An aspartate flanked by leucines, its charge set amid the nonpolar side chains of a helix, marked this site on the DUF982 domain-containing protein from Sphingomonas. The binder was a nanobody, numbered here sequentially along its chain. All structures and outcomes below were predicted by modelling, and none has been checked by experiment.

Target sequence: MYHYLDRTTSSLDLGGRFIVWATRGWVQAVGRRHCPCNALIEGFTRWNAAEALQPFSMAMAILHCEAREPLYFRAPGHSRVSDDEALMLDLFEQAPRRPQAEMREMLGMIVPPESAPALQIAIETAAAAFEAIGLSPSAQQ

Starting nanobody: EVQLVESGGGLVQTGDSLRLSCAASGSIYRIYYMAWFRQAPGKQRELVARVYLFFEPDYADFAKVRFTISRDTAKQTVYLQMSSLRPEDTAVYYCAVYKRGKLYWGQGTQVTVSS

A model of the two together, with the target as the first chain:
Amino acid sequence: MYHYLDRTTSSLDLGGRFIVWATRGWVQAVGRRHCPCNALIEGFTRWNAAEALQPFSMAMAILHCEAREPLYFRAPGHSRVSDDEALMLDLFEQAPRRPQAEMREMLGMIVPPESAPALQIAIETAAAAFEAIGLSPSAQQ
Amino acid sequence: EVQLVESGGGLVQTGDSLRLSCAASGSIYRIYYMAWFRQAPGKQRELVARVYLFFEPDYADFAKVRFTISRDTAKQTVYLQMSSLRPEDTAVYYCAVYKRGKLYWGQGTQVTVSS
Repeated sequence: MYHYLDRTTSSLDLGGRFIVWATRGWVQAVGRRHCPCNALIEGFTRWNAAEALQPFSMAMAILHCEAREPLYFRAPGHSRVSDDEALMLDLFEQAPRRPQAEMREMLGMIVPPESAPALQIAIETAAAAFEAIGLSPSAQQ
Repeated sequence: EVQLVESGGGLVQTGDSLRLSCAASGSIYRIYYMAWFRQAPGKQRELVARVYLFFEPDYADFAKVRFTISRDTAKQTVYLQMSSLRPEDTAVYYCAVYKRGKLYWGQGTQVTVSS
């Protein structure tokens, strides 16, 4: 299978499961009016991913506040990947592999042009940190 | 609500090339993939090719060599370049887009390849 659409979370590799967990946890924390970095730091530290937390949280903040259309993420523990969770997995898998100009163009489909540069830096920084510790997701299984 | 308009179909001879276009309008952000399907008389609709937002295109086996799918992200338009056309390629070609769990369809454009 070469895409994330309508996957079960249990079918994802380690990086995929971590990123879905982090995305859902971020949104849950904001919905509860809690600091998402505080809510996530224990899990990021346990997985040796502390350096990814700040750029990941910045990417989530930009997406949450600036997306052209609202993103839908499932509740923590939900057994299936939403389309927008699949989008997150796509972004983190592809960021280390794609030329920056292609990433910028694709991010313009998600956020307005004025938001795309900051989002790109945040995603690329978080993706590099995930890759360095073996948490980069892959759709091939 | 996504609306799709196909164009570029017509009558051509064996060996000719043809380029199909499909423009998406309406709620066009975060279209996960755009695709071409075709339906020949008496047959089921079948995938020709699809292009994802981030992944390499998929092609049906019959299309891998002779057809190329591409998209213009700024115009939200998908193209199908068809080369070395054969009578077996005669069909109605449908544009489709996948967005938020739903597949949206165009009305189709007729391609007829004569001997």

That aspartate, the target's D90, initially met Y32 of the nanobody's CDR1 and F54 and F55 of its CDR2. Nearby, the target's acidic E69, D83 and D84 faced residues of CDR1 and CDR3. Each variant carried one replacement and was compared with the current lead, at first the starting design.

R100N, in CDR3, was flagged for a large predicted loss of affinity. The arginine had formed a salt bridge with target D84 and hydrogen-bonded to the backbone of target P70, while its own backbone bonded to target D83. With the short, neutral asparagine, no reliable binding pose emerged.

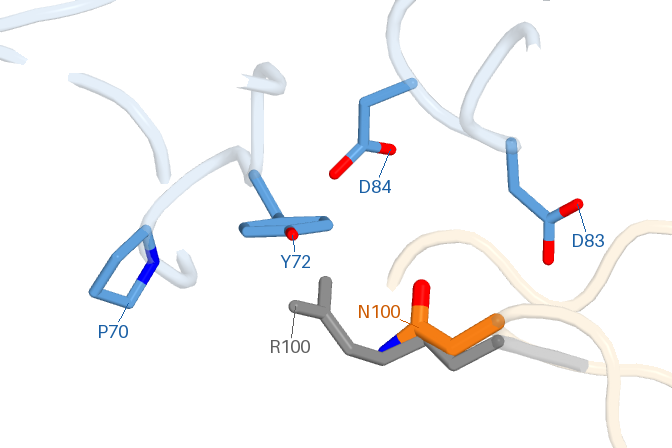
R100N beside target P70, D83 and D84, with the old side chain gray, the new one orange and the target's residues blue. In every panel, a dashed line is a polar contact in that particular model; only those that persist from model to model count as bonds in the text.

The R100Y variant was predicted to be a far worse binder than the current lead, and its placement on the target was uncertain. Tyrosine offered length and a hydrogen-bonding tip, but no positive charge to pair with target D84.

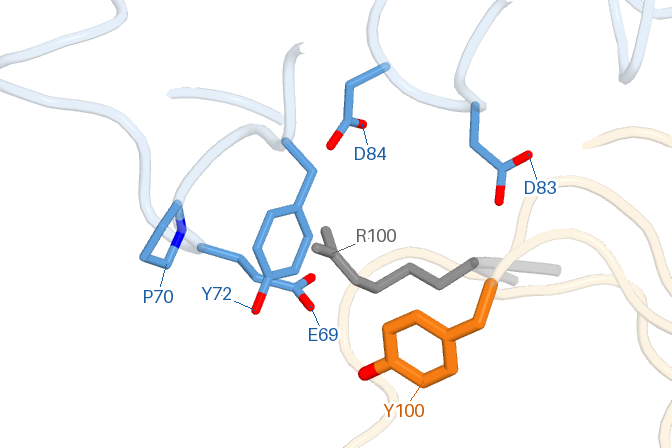
R100Y with target E69, P70, D83 and D84.

With F54Y, in CDR2, predicted binding deteriorated sharply. The phenylalanine had lain against target L87, D90, L91, Q94 and M106, its backbone hydrogen-bonded to target R98. The variant had no dependable pose, perhaps because this partly nonpolar recess lacked room for an added hydroxyl.

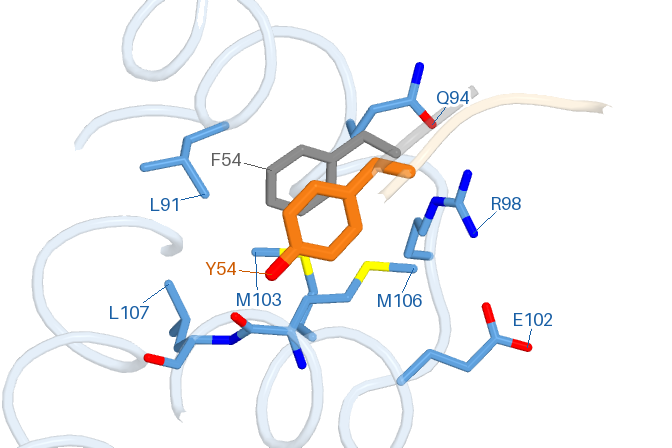
F54Y, overlaid on the earlier pose, with target L91, Q94, R98 and M106.

What followed from R100M was a severe impairment of modelled binding, again without a credible pose. Methionine is long and flexible like arginine, but uncharged. Together, the replacements at this position suggested that the starting design relied on arginine's charged, hydrogen-bonding tip near target D84 and P70.

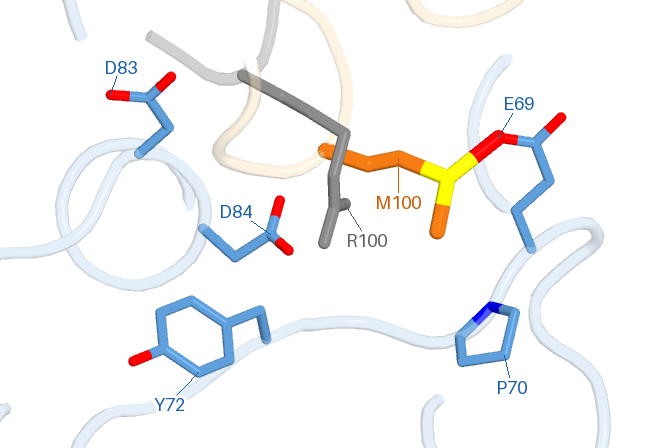
R100M with target P70, D83 and D84.

F54L was flagged for a predicted gain in affinity and became the current lead. The pose shifted, and the leucine rested on target E105 and M106 in place of the ring's broader set of partners. Binder Y33 and R50 reached target Y2, while binder Y32 traded target L5 for L87. A smaller nonpolar side chain may have let the nanobody settle more comfortably.

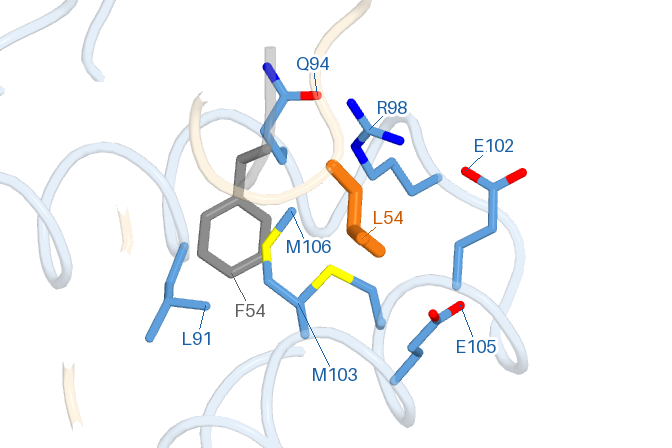
F54L with target Q94, R98, E105 and M106.

The R50E variant, altered in CDR2, was predicted to be a far better binder and was carried forward with F54L. Both arginine and glutamate lay against target Y2, so the local contact did not explain the gain. Elsewhere, binder Y32 picked up target D83, D84 and M109, while binder Y52 left target D90. The charge reversal may have acted indirectly, through the seating of the loops.

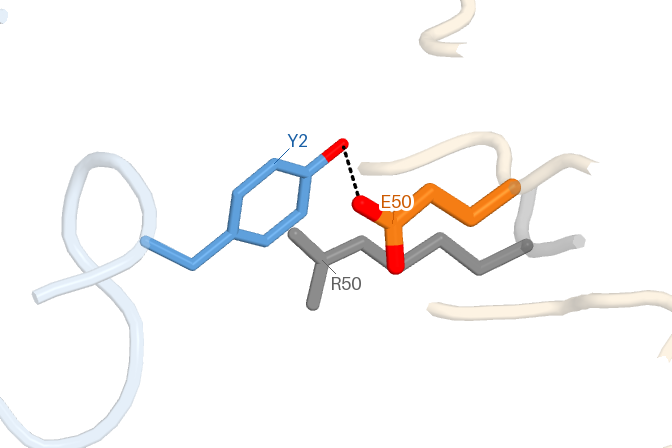
R50E beside target Y2.

With Y98K, in CDR3, predicted binding deteriorated. The lysine kept the tyrosine's contact with target L5 and added a salt bridge to target D6, but binder Y52 and D58 both lost target Y2. An exposed ion pair, competing with water, was probably poor compensation.

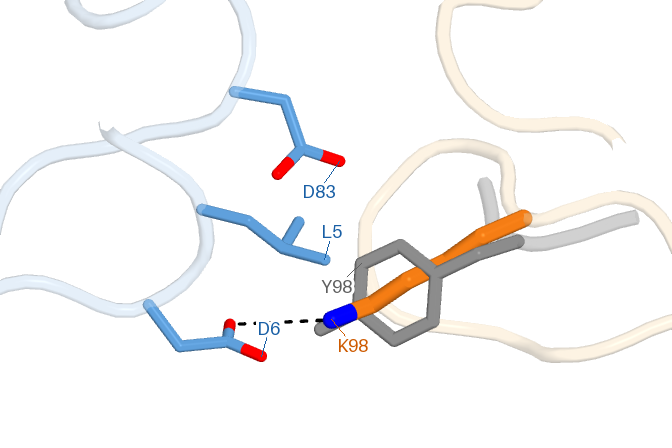
Y98K with target L5, D6 and D83.

D58I, in CDR2, brought a severe impairment of modelled binding. The aspartate had hydrogen-bonded to target Y2, whereas isoleucine could only lie against it, and binder Y52 lost target Y4. The polar bond apparently helped to secure the target's N-terminal segment.

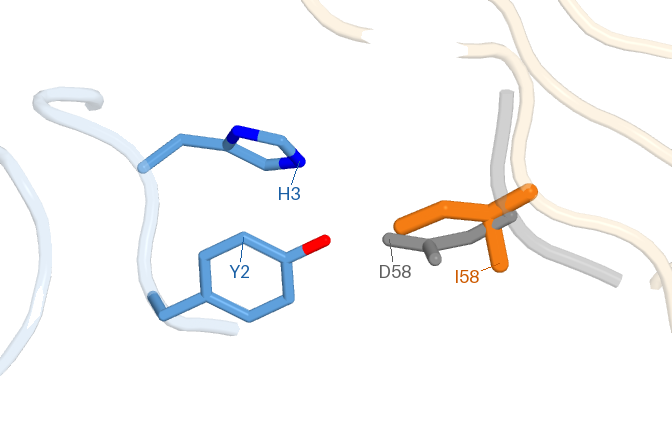
D58I with target Y2 and H3.

Y32N, in CDR1, was flagged for a large predicted loss of affinity. The tyrosine had spanned target D83, D84, L87, M109 and I110 and hydrogen-bonded to D84. Asparagine left the pose unresolved, presumably because it could not both cover the nonpolar surface and reach the carboxylate.

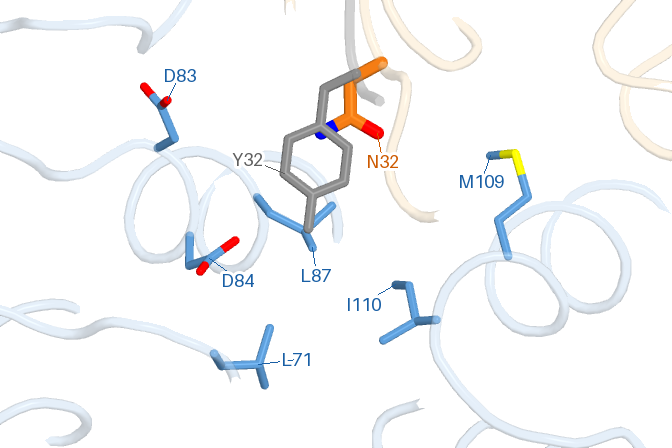
Y32N with target D83, D84, L87, M109 and I110.

The L54D variant was predicted to bind far worse than the current lead, and no reliable complex was found. In the lead, leucine now nestled against target D90, Q94 and M106, with backbone hydrogen bonds to target D90 and R98. Aspartate would have put a negative charge beside D90 and removed nonpolar cover from M106.

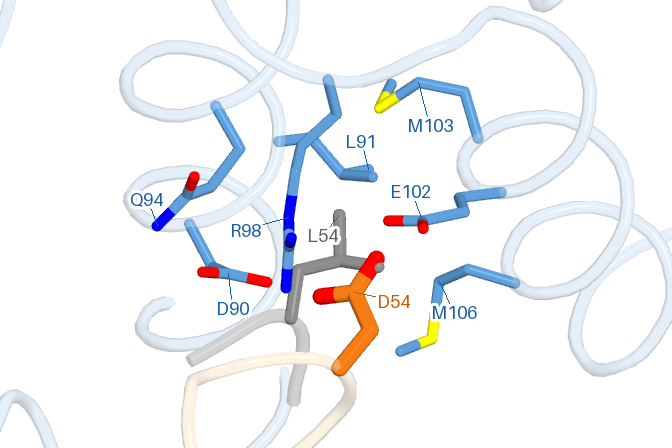
L54D, overlaid on the earlier pose, with target D90, Q94, R98 and M106.

With Y29F, in CDR1, predicted binding deteriorated steeply. The tyrosine had hydrogen-bonded to target R68 and rested on R68 and E69; phenylalanine, lacking the hydroxyl, only grazed E69. Binder S27 lost its bond to target E69, and binder Y32 slipped off target D84 and I110. The ring seemed of little use without its polar anchor.

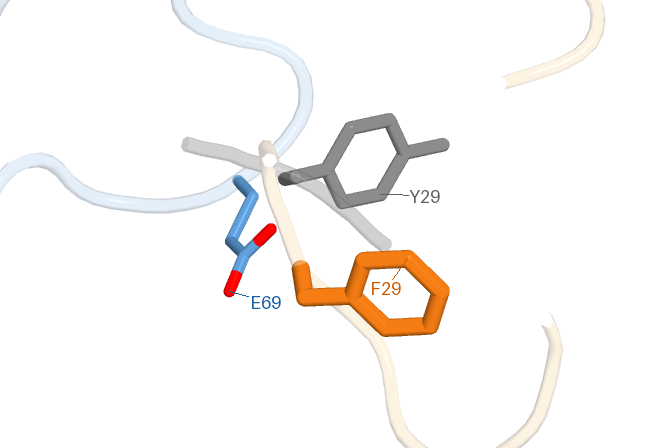
Y29F beside target E69, with the old binder overlaid on the new pose.

Y29E led to a severe impairment of modelled binding, with no trustworthy pose. Glutamate might in principle have paired with target R68, the tyrosine's hydrogen-bond partner, but repulsion from the adjacent E69 may have prevailed.

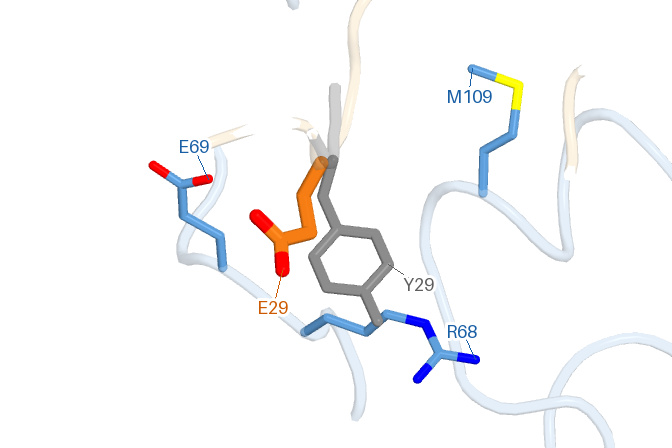
Y29E with target R68, E69 and M109.

L53M, in CDR2, was flagged for a large predicted loss of affinity. Leucine had sat on target A86, L87 and D90, and methionine kept L87 and D90 but lost A86. Binder Y32 also parted from target D84, M109 and I110, suggesting that the branched leucine helped to position CDR1.

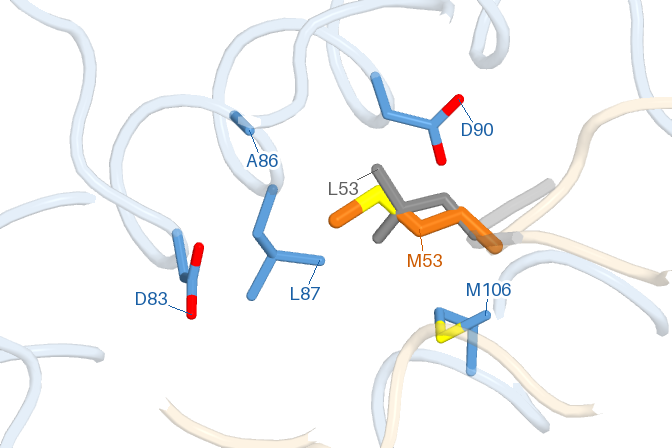
L53M with target A86, L87 and D90.

The L54G variant was predicted to be a far worse binder, and its pose was undetermined. Glycine could in principle have made the same backbone bonds, but it had no side chain to lay against target Q94 and M106 and probably loosened the loop.

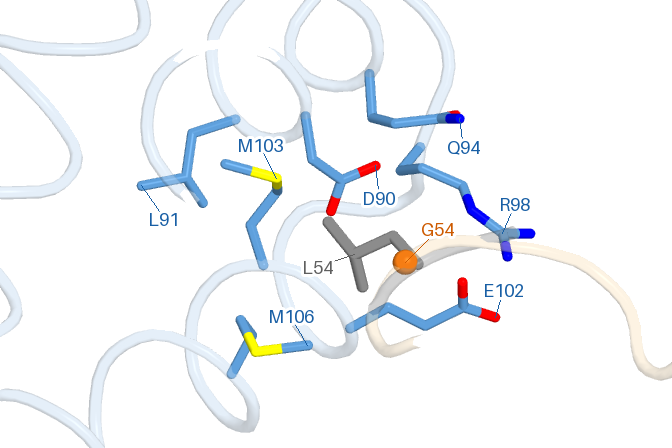
L54G, overlaid on the earlier pose, with target D90, Q94, R98 and M106.

With R30I, in CDR1, predicted binding deteriorated sharply. The arginine had formed salt bridges with target E69 and D84 and lain against L71. Isoleucine turned to target M109 and I110, and binder Y32 lost target D83 and D84. New nonpolar contact apparently could not replace a cation between the acids.

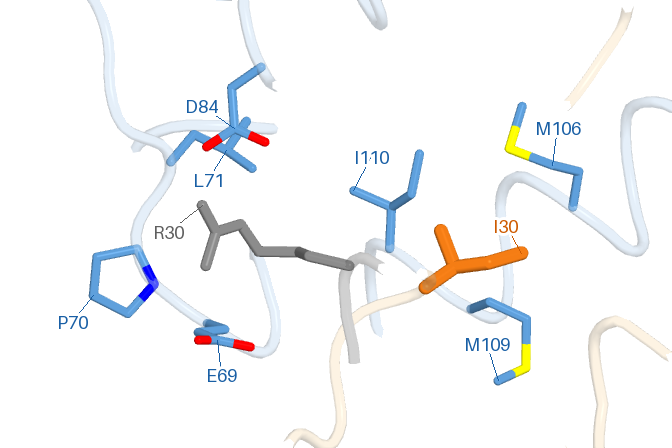
R30I with target E69, L71, D84, M109 and I110.

What followed from L53G was a severe impairment of modelled binding. Glycine gave up the leucine's seat on target A86 and L87 and merely brushed D90 and M106. As with methionine here, binder Y32 lost target D84, consistent with L53 supporting its CDR1 neighbour.

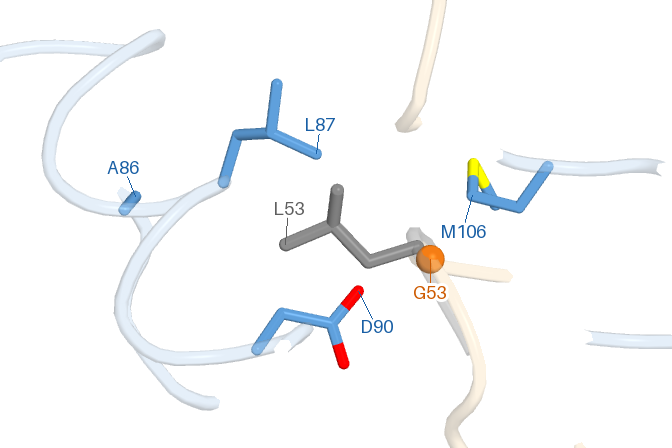
L53G with target A86, L87, D90 and M106.

Y29V was flagged for a predicted gain in affinity and joined R50E and F54L in the current lead. Valine gave up the tyrosine's bond to target R68 and scarcely reached E69. Binder R30 exchanged its salt bridge to target E69 for hydrogen bonds to the backbone of E69 and P70, and gained target I110. A small side chain may have freed the loop to adjust, although the contacts did not fully explain why valine fared so differently from phenylalanine.

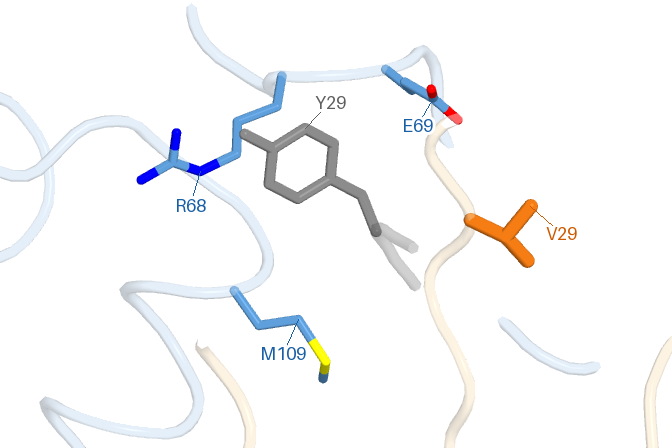
Y29V with target R68, E69 and M109.

The L54F variant, which restored the original residue, was predicted to bind far worse than the current lead. The ring touched target Q94, R98, M103 and M106 but lacked the leucine's backbone bonds to D90 and R98. Binder Y52 also lost target Y4 and the backbone of L5, so the extra bulk probably displaced CDR2.

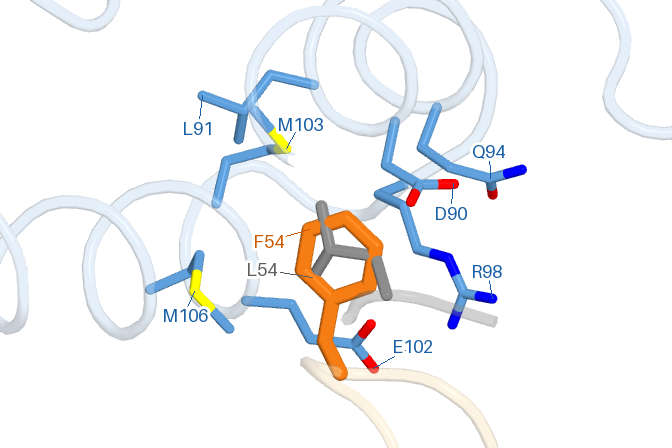
L54F with target D90, Q94, R98, M103 and M106.

The best design overall was Y29V+R50E+F54L, predicted to bind far better than the starting nanobody, with a confidently modelled interface.

Final nanobody: EVQLVESGGGLVQTGDSLRLSCAASGSIVRIYYMAWFRQAPGKQRELVAEVYLLFEPDYADFAKVRFTISRDTAKQTVYLQMSSLRPEDTAVYYCAVYKRGKLYWGQGTQVTVSS

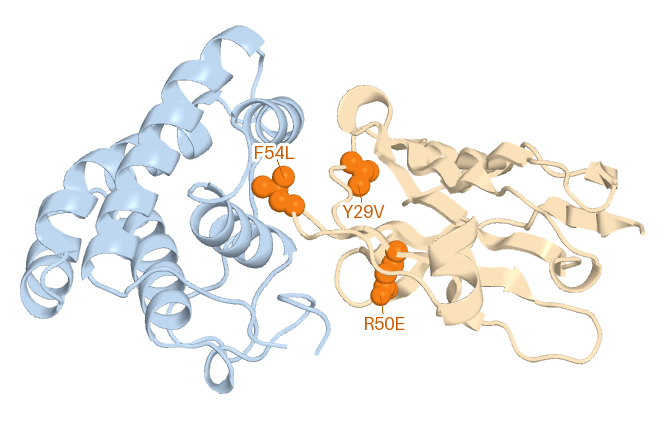
The final complex, with the target pale blue, the binder pale orange and the side chains that differ from the start shown as orange spheres.

At the target's acidic patch around E69, D83 and D84, the predictions favored arginine at binder position 30 and tyrosine at 32, whose ring also covered target L87 and M109. Arginine was preferred at 100 too, although it was varied only in the starting design and ultimately kept just its backbone bond to target D83. Around target D90, the predictions favored leucine at binder positions 53 and 54, the former on target A86 and L87, the latter against target Q94 and M106 with its backbone bonded to target D90 and R98. The target's N-terminal segment was best met by binder E50, a hydrogen-bonding D58 and an aromatic Y98, while peripheral position 29 did best with a small valine.

The models argued against removing the positive charges facing the acidic patch, shrinking binder Y32, putting a ring, an acid or glycine at 54, and putting methionine or glycine at 53. Phenylalanine or glutamate at 29 also fared badly, and a new salt bridge or nonpolar contact did not pay when established contacts elsewhere were lost.